# Nanobody substitutions against an activator of HSP90 ATPase

The target is the activator of HSP90 ATPase from Chryseobacterium, possibly a single domain of it.

Target sequence: MEPITIKITILEPLQKVWDYFYHPKHIMKWNFATPNWHCPKASIDFRVGGHFNYRMECRDKSYGYDFAGTIEEIREKEYVRTKLTDGRTVEVFFNELDPEMTEIVQIFEPEHKYSREMQRMAWYAILDRFHKHVENAK

Starting nanobody (the binder), numbered sequentially along the chain: QVQLVQSGGGLVQAGGSLRLSCAASVRISAFFAIGWYRQAPGKQRELVADIFYNGSTNYADSGKGRFTISRDNAKNTVYLQMNRLKPEDTAVYYCHAFLVNGGGADAWGQGTQVTVSS

Predicted structure:
Amino acid sequence: MEPITIKITILEPLQKVWDYFYHPKHIMKWNFATPNWHCPKASIDFRVGGHFNYRMECRDKSYGYDFAGTIEEIREKEYVRTKLTDGRTVEVFFNELDPEMTEIVQIFEPEHKYSREMQRMAWYAILDRFHKHVENAK
Amino acid sequence: QVQLVQSGGGLVQAGGSLRLSCAASVRISAFFAIGWYRQAPGKQRELVADIFYNGSTNYADSGKGRFTISRDNAKNTVYLQMNRLKPEDTAVYYCHAFLVNGGGADAWGQGTQVTVSS
């Protein structure tokens, strides 16, 4: 299925954006799309071949699941490719637009059974929460 | 597993109104979006309206200005108010919910027939 591309510009230095994107304590603060969900636990072995697992739950505890996969490629402060447990590929590019401005481009394979537009909006909502988290954690 | 149970619908004369209901087995606040699709005989299922977690709404052109989607979080229910109904609105209407980060977790209601007679 054709991948979906989303992108966002963050008014923060590349190093901070990179560190906050892959640090478990930050991931737990941004890796959910709506206020009624949260990420109560995150683990990531940040190396090629390393595994990650982000626990996703409704705050009322009515539903939960694990968002997990393996890191396939890392180019320091430029690019990370992961494969989700269901075999879908996710790529994240980090582009330094200037010393205080970073662009993230995220390219992911959607689940074929669900609306592409809903998936785009949900993944973008998470990326936007990351954006706000990084800029507010000065 | 999320379940959506629909009610409402039926036969109505052109110009009339109907209110469709969709009750969820979990809090509807867990959904990224919940809304309505419809399928007329021999046609593909099409969007009618969505309401998103933040309360914003999206309407297909076919029902814009005549249809209103709303929710009651206390009752875990979403409503589609359909006014000034036309024979072209005749279809089976399906409630649909999309869960955020749910690993393919969407749900469909059982379908409700709406028939608009001229």
């Amino acid at each position: 299925m054709e991948p979906i591309t989303i992108k966002i510009t963050i008014l923060e230095p590349l190093q901070k954006v990179w560190d906050y994107f892959y640090h478990p304590k930050h991931i737990m603060k941004w890796n959910f799309a709506t206020p009624n969900w949260h990420c109560p636990k995150a683990s990531i072995d940040f190396r090629v071949g390393g595994h990650f697992n982000y626990r996703m739950e409704c705050r009322d505890k009515s539903y939960g699941y694990d968002f997990a996969g393996t890191i396939e490629e890392i180019r320091e402060k430029e690019y990370v490719r992961t494969k989700l447990t269901d075999g879908r590929t996710v790529e994240v590019f980090f582009n330094e637009l200037d010393p205080e401005m970073t662009e993230i481009v995220q390219i992911f394979e959607p689940e074929h059974k669900y609306s592409r537009e809903m998936q785009r909006m949900a993944w973008y909502a998470i990326l936007d929460r990351f954006h706000k988290h990084v800029e507010n954690a000065k | 597993q999320v379940q959506l149970v629909q009610s409402g619908g039926g036969l109505v004369q052109a110009g009339g109104s109907l209110r469709l209901s969709c009750a969820a087995s979990v809090r509807i606040s867990a959904f990224f979006a919940i809304g309505w699709y419809r399928q007329a005989p021999g046609k593909q299922r099409e969007l009618v309206a969505d309401i998103f977690y933040n309360g914003s709404t999206n309407y297909a052109d076919s029902g814009k200005g005549r249809f209103t989607i709303s929710r009651d979080n206390a009752k875990n229910t979403v409503y589609l108010q359909m006014n000034r109904l036309k024979p072209e609105d005749t279809a089976v209407y399906y409630c649909h919910a999309f869960l955020v980060n749910g690993g393919g977790a969407d749900a469909w209601g059982q379908g409700t027939q709406v028939t608009v007679s001229s």

All structures and binding outcomes described here come from computation rather than measurement.

Candidate 1. A30N changes a CDR1 alanine that makes a backbone hydrogen bond to the target's Trp37. Computed binding goes up, and this candidate becomes the parent, the design on which further substitutions are made. Asn30 keeps that bond, packs against target Cys58 and hydrogen bonds to Asp60 and Ser62. Its amide probably helps by reaching polar partners that a methyl group cannot use.

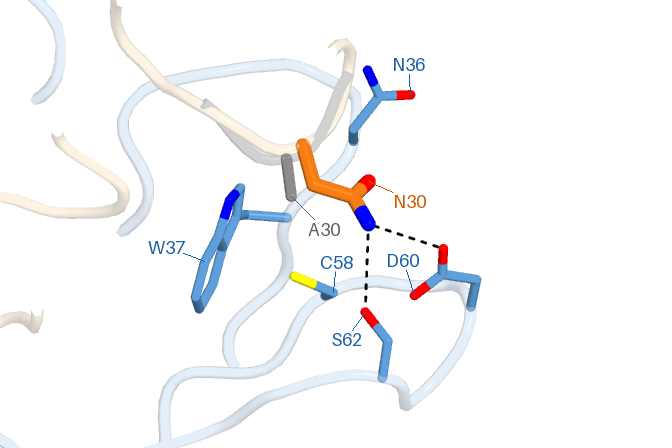
A30N, with the old side chain in gray, the new one in orange, and target Asn36, Trp37, Cys58, Asp60 and Ser62 in blue. Dashes in these pictures mark polar contacts in a single prediction; the discussion ignores those that don't recur across predictions.

Candidate 2. F32Y adds a hydroxyl to a CDR1 ring that rests on target Ala33, Thr34, Met118, Met121 and Ala122. The candidate scores below the parent and is dropped. Tyr32 keeps these contacts except Ala33. The patch is largely nonpolar, so it may offer little room or compensation for a hydroxyl.

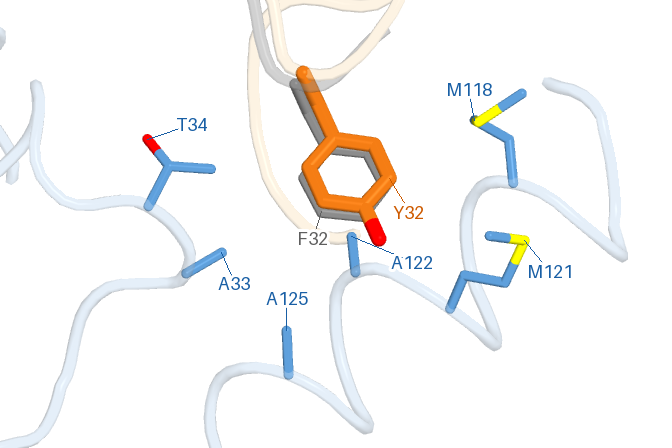
F32Y beside target Ala33, Thr34, Met118, Met121, Ala122 and Ala125.

Candidate 3. Y53T replaces the CDR2 tyrosine that lies against target Thr34 and Pro35. This is predicted to impair binding severely, so Tyr53 stays. Thr53 reaches only Thr34, and binder Phe32 loses target Met118. New contacts elsewhere, with target Tyr114 and Ser115, do not make up the difference. The likely cost is the removal of a flat ring from this target loop.

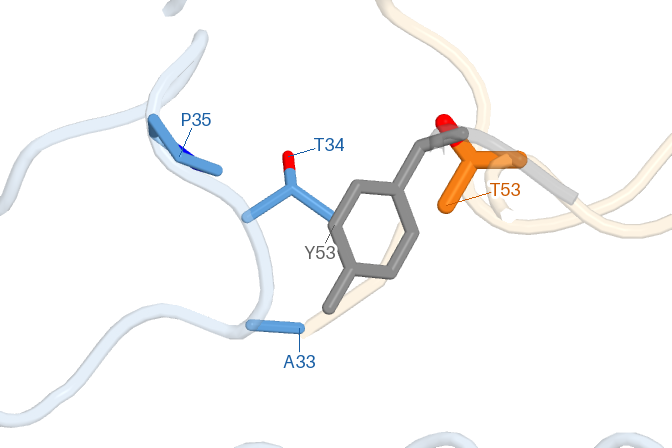
Y53T beside target Ala33, Thr34 and Pro35.

Candidate 4. G102Y+G104S gives side chains to two CDR3 glycines, which make backbone hydrogen bonds to target Arg88 and Tyr114, respectively. The pair is expected to help, and both substitutions enter the parent. Tyr102 packs among target Met56, Phe67, Trp123 and Ile126, hydrogen bonds to Asn31 and makes a backbone bond to Trp123. Ser104 retains the bond to Tyr114, while binder Asn101 shifts toward target Phe32 and Ala33. Filling a hydrophobic pocket with a polar-tipped ring is a plausible source of the gain, although neither substitution is tested alone.

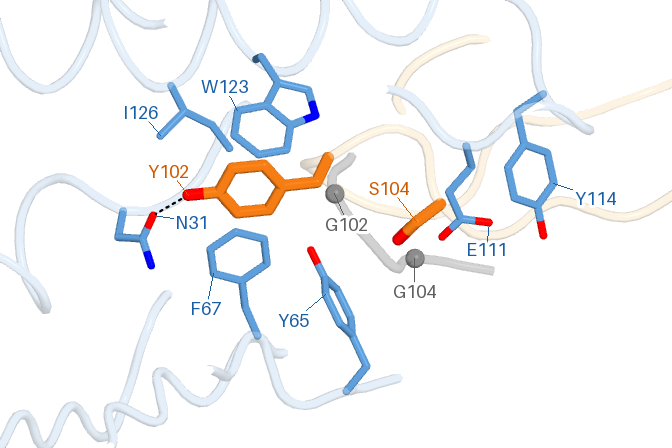
G102Y+G104S with target Asn31, Tyr65, Phe67, Glu111, Tyr114, Trp123 and Ile126.

Candidate 5. Y102W enlarges the binder ring that sits among target Met56, Phe67, Trp123 and Ile126 and bonds to Asn31. Computed binding goes down, and the parent keeps tyrosine. Trp102 preserves those side-chain contacts and also reaches target Gln106, but its backbone bond moves from Trp123 to Tyr65, and binder Val100 leaves target Trp37. The bulkier indole may fit only by displacing the surrounding loop.

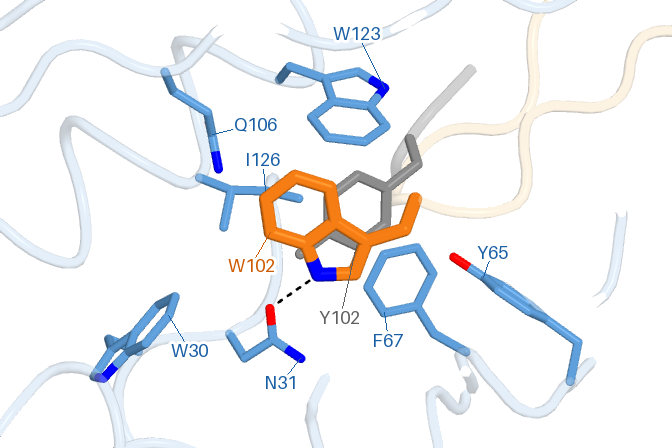
Y102W with target Trp30, Asn31, Tyr65, Phe67, Gln106, Trp123 and Ile126.

Candidate 6. Y53L puts an aliphatic side chain in place of the CDR2 ring on target Thr34 and Pro35. It scores far below the parent and is discarded. Leu53 touches only Thr34, binder Phe32 again loses target Met118, and binder Asn101 loses its hold on target Phe32 and Ala33. Together with the threonine result, this suggests that ring shape matters here and that hydrophobicity alone is insufficient.

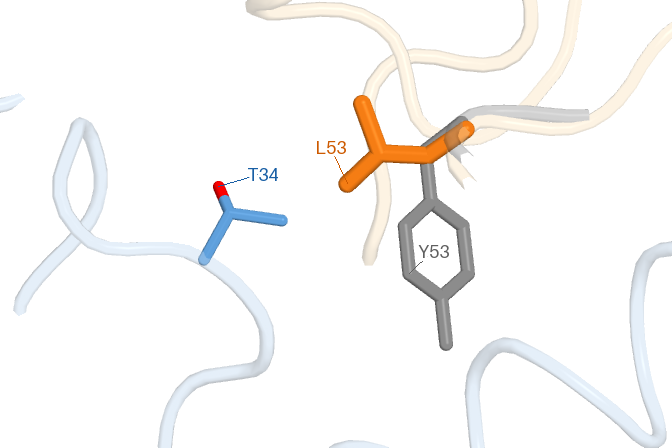
Y53L near target Thr34, with the old binder overlaid on the new pose.

Candidate 7. N101G+Y102G removes two CDR3 side chains. Asn101 packs against target Phe32, Ala33, Trp37, Met56 and Ile126 and bonds to the Ala33 backbone, while Tyr102 fills the pocket beside Phe67 and Trp123. The combination is expected to hurt and is not kept. Both glycines merely graze the target. Emptying the tyrosine's pocket is a likely cause, but the paired change cannot separate the two positions.

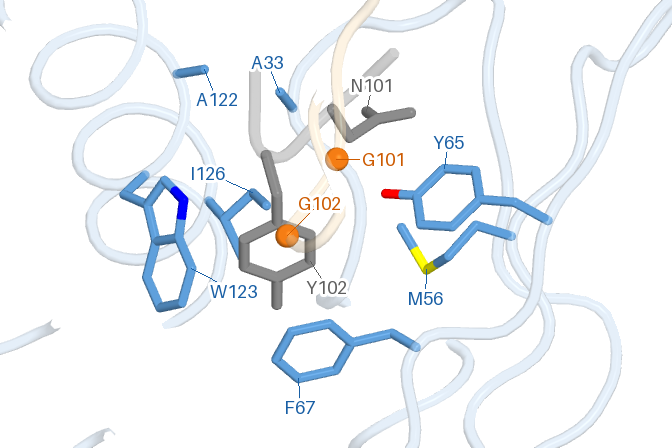
N101G+Y102G with target Ala33, Met56, Tyr65, Phe67, Ala122, Trp123 and Ile126.

Candidate 8. N30S shortens the CDR1 residue that contacts target Trp37, Cys58, Asp60 and Ser62. Computed binding goes down sharply, so Asn30 remains. Ser30 has only the backbone bond to Trp37, as the original alanine did. Serine is polar, but apparently too short to reach the partners of the asparagine amide.

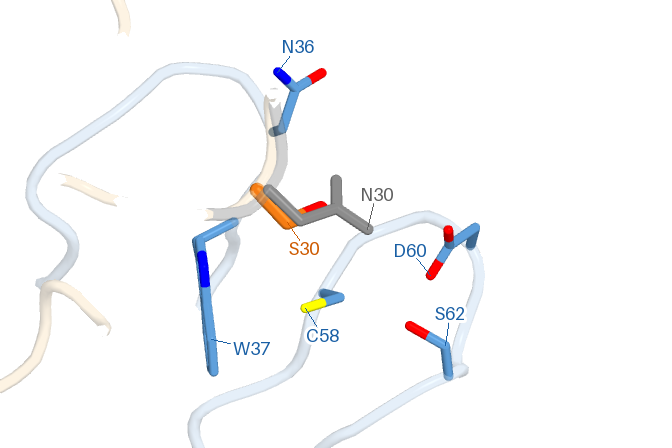
N30S with target Asn36, Trp37, Cys58, Asp60 and Ser62.

Candidate 9. S29A removes the hydroxyl from a CDR1 serine that bonds to target Asn36 through both backbone and side chain. Predicted binding is essentially unchanged, and the parent stands. Ala29 only brushes Asn36. The lost bonds seem to be worth little, perhaps because water can satisfy the same groups.

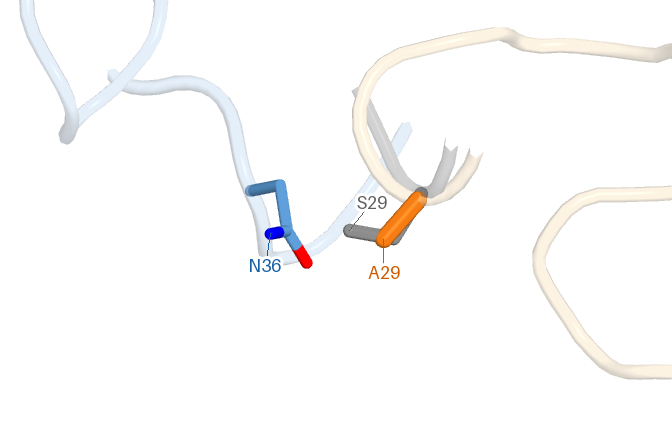
S29A beside target Asn36.

Candidate 10. S29N+N101L alters the binder serine bonded to target Asn36 and the binder asparagine bonded to the backbone of target Ala33. The pair is predicted to impair binding and is set aside. Asn29 keeps a backbone bond to Asn36. Leu101 packs against target Ala122, Trp123 and Ile126, and takes over the backbone bond to Trp123 from binder Tyr102. Since position 29 tolerates alanine, the rearrangement around leucine is the likelier cause, though this is not isolated.

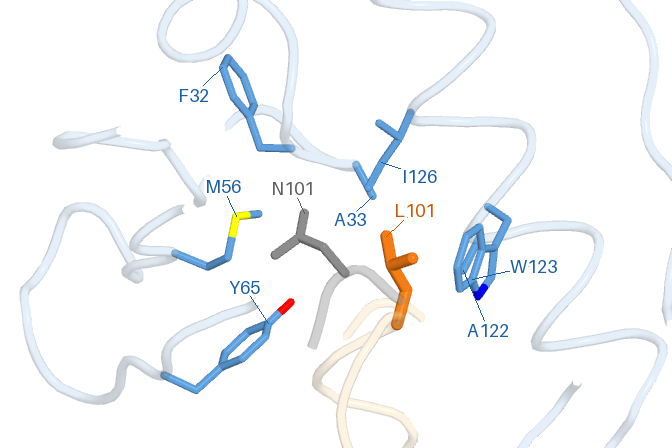
The N101L substitution with target Phe32, Ala33, Met56, Tyr65, Ala122, Trp123 and Ile126.

Candidate 11. G103V adds a branched side chain to a CDR3 glycine that has only glancing contact with target Tyr114, Gln119 and Ala122. This candidate scores above the parent and replaces it. Val103 packs on target Tyr65, binder Tyr102 gains backbone bonds to Tyr65 and Arg88, and binder Leu99 meets target Tyr63. Binder Asn101 gives up target Phe32 and Ala33. Valine probably helps both by covering an aromatic surface and by favoring a different loop arrangement.

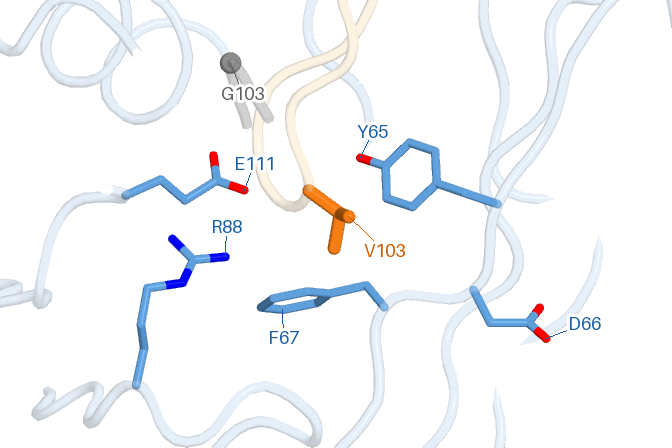
G103V with target Tyr65, Asp66, Phe67, Arg88 and Glu111, the old binder overlaid on the new pose.

Candidate 12. F32W+D106I enlarges the CDR1 ring on the patch around target Met118, Met121 and Ala122, and replaces a CDR3 aspartate that packs on target Tyr114. Together they are expected to hurt substantially, and neither is retained. Trp32 keeps the old contacts and adds target Ala125, and Ile106 still touches Tyr114. However, binder Phe98 loses target Tyr114 and binder Tyr102 loses target Met56. Crowding by the indole could disturb the interface, but the loss of the aspartate may matter too.

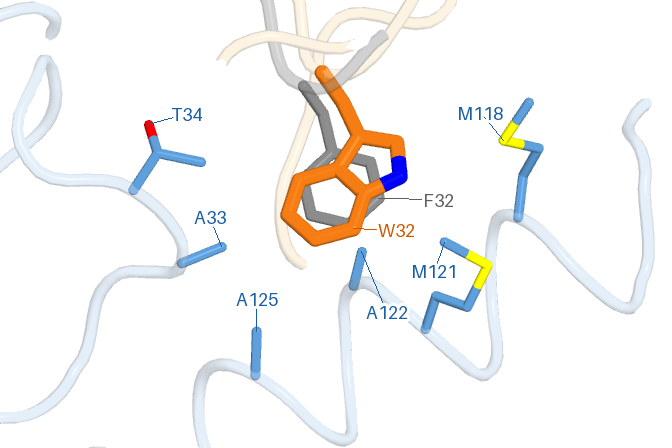
The F32W substitution with target Ala33, Thr34, Met118, Met121, Ala122 and Ala125.

Candidate 13. D106E lengthens the acidic CDR3 side chain that lies against target Tyr114. It scores about level with the parent, which keeps aspartate. Glu106 makes the same contact, while binder Phe32 slips off target Thr34. With the charge preserved, the extra methylene seems to make little difference.

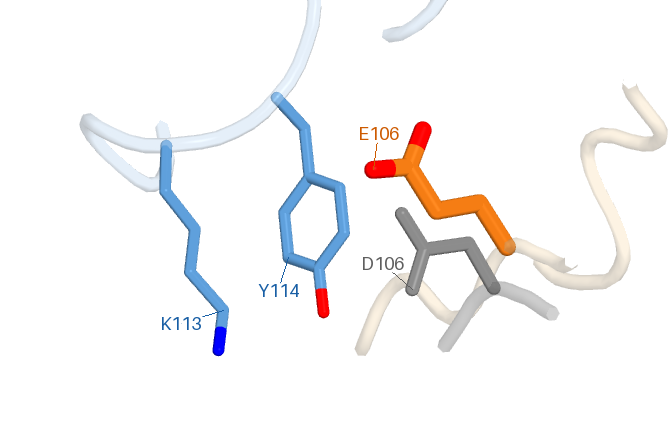
D106E beside target Lys113 and Tyr114.

Candidate 14. V100G+N101G strips two adjacent CDR3 side chains. In the parent, Val100 packs on target Trp37, Tyr63 and Tyr65, and Asn101 packs on Ala122 and Ile126 with a backbone bond to Trp123. The pair is predicted to improve binding and is carried forward. The glycines hardly touch the target, binder Ala105 gains target Tyr63, and binder Phe32 loses target Met118. These contacts do not explain the gain. Glycine may relieve strain and let Tyr102 and Val103 settle; unlike candidate 7, this design keeps the tyrosine.

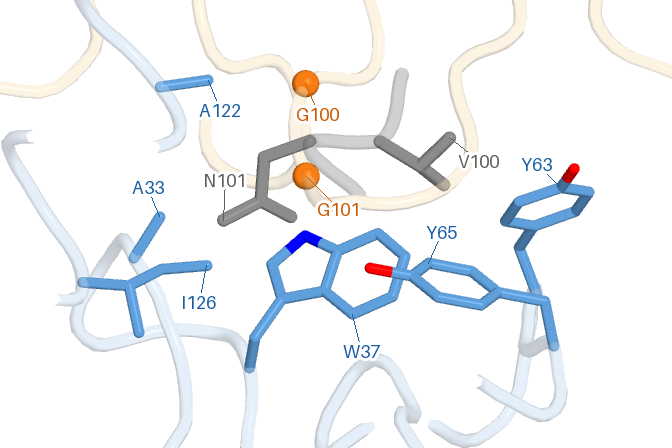
V100G+N101G with target Ala33, Trp37, Tyr63, Tyr65, Ala122 and Ile126.

Candidate 15. S29M places a long nonpolar side chain where the binder's serine hydrogen bonds to target Asn36. Computed binding holds roughly steady, and the substitution is not adopted. Met29 makes only slight contact with Asn36, which now bonds to binder Asn30. As with alanine, the side chain at position 29 appears to contribute little.

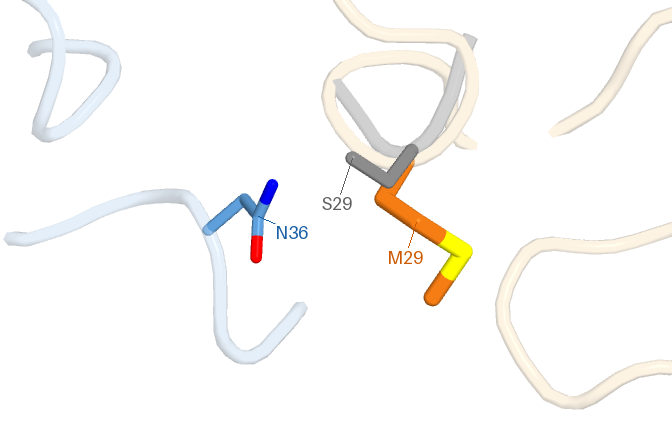
S29M beside target Asn36.

Candidate 16. G100R+S104R introduces two arginines into CDR3. Gly100 just grazes target Ala122, while Ser104 makes backbone bonds to target Glu111 and Tyr114, bonds to Glu111 through its side chain and packs on Tyr114. The candidate scores far below the parent and is dropped. The complex cannot be modelled with confidence, so no new contacts can be assigned. Long, charged side chains may not fit this closely held loop, even with Glu111 nearby, but either substitution could be responsible.

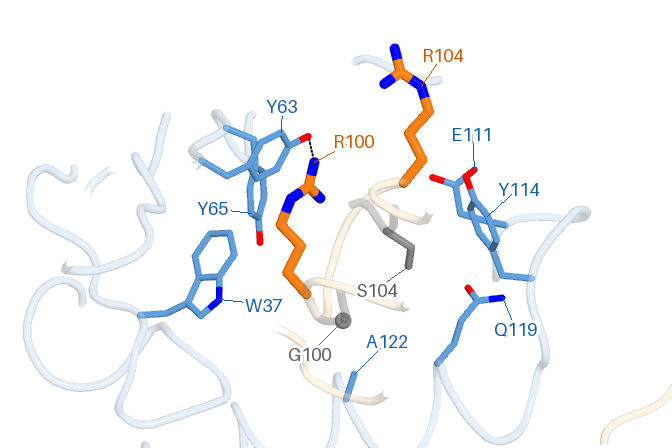
G100R+S104R with target Trp37, Tyr63, Tyr65, Glu111, Tyr114, Gln119 and Ala122.

Candidate 17. Y53H swaps the CDR2 tyrosine on target Thr34 and Pro35 for a smaller ring. No clear change in binding is predicted, and the parent is retained. His53 packs only on Thr34, just as threonine and leucine do, so losing Pro35 cannot by itself explain their large penalties. A flat aromatic side chain seems to be what counts, although these variants come from different parents.

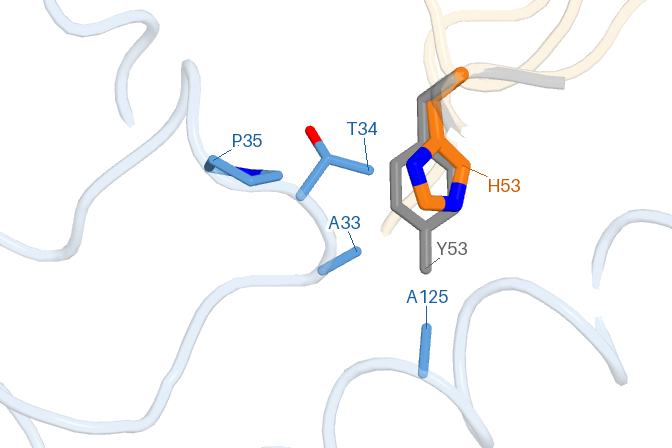
Y53H beside target Ala33, Thr34, Pro35 and Ala125.

The best design overall is candidate 14, carrying A30N+V100G+N101G+G102Y+G103V+G104S. It scores far above the starting nanobody, and its predicted interface is confident.

Final sequence: QVQLVQSGGGLVQAGGSLRLSCAASVRISNFFAIGWYRQAPGKQRELVADIFYNGSTNYADSGKGRFTISRDNAKNTVYLQMNRLKPEDTAVYYCHAFLGGYVSADAWGQGTQVTVSS

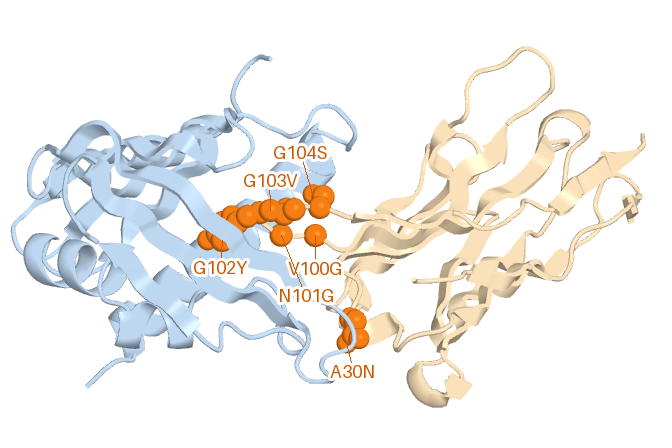
The whole final complex, with the target in pale blue, the binder in pale orange and the side chains that differ from the start as orange spheres.

Against this target, the predictions favor aromatic side chains of the right size, supported by well-placed polar groups. In CDR1, binder position 30 favors asparagine, which reaches target Asp60 and Ser62 where alanine and serine do not. Position 32 favors phenylalanine against the target helix bearing Met121 and Ala122. In CDR2, position 53 needs a ring on target Thr34, with tyrosine and histidine about equal. Binder Ala33, Phe52 and Phe98 cover target Met118 in the final model, but their importance is untested.

In CDR3, the predictions favor Tyr102 in the pocket formed by target Met56, Phe67, Trp123 and Ile126, with a hydrogen bond to Asn31. Val103 covers target Tyr65, and the small, polar Ser104 bonds to Glu111 and Tyr114. Glycines at binder positions 100 and 101 are favored as a pair when Tyr102 and Val103 follow them. Position 29 accepts serine, alanine or methionine, and position 106 accepts either acidic residue.

The predictions argue against threonine or leucine at binder position 53, serine at 30, tyrosine at 32 and tryptophan at 102. They also disfavor the combinations N101G+Y102G, S29N+N101L, F32W+D106I and G100R+S104R, without showing which member of each is at fault. Extra contact alone is a poor guide here: a larger ring can touch more of the target and still lower computed binding, while removing side chains beside an anchoring residue can raise it.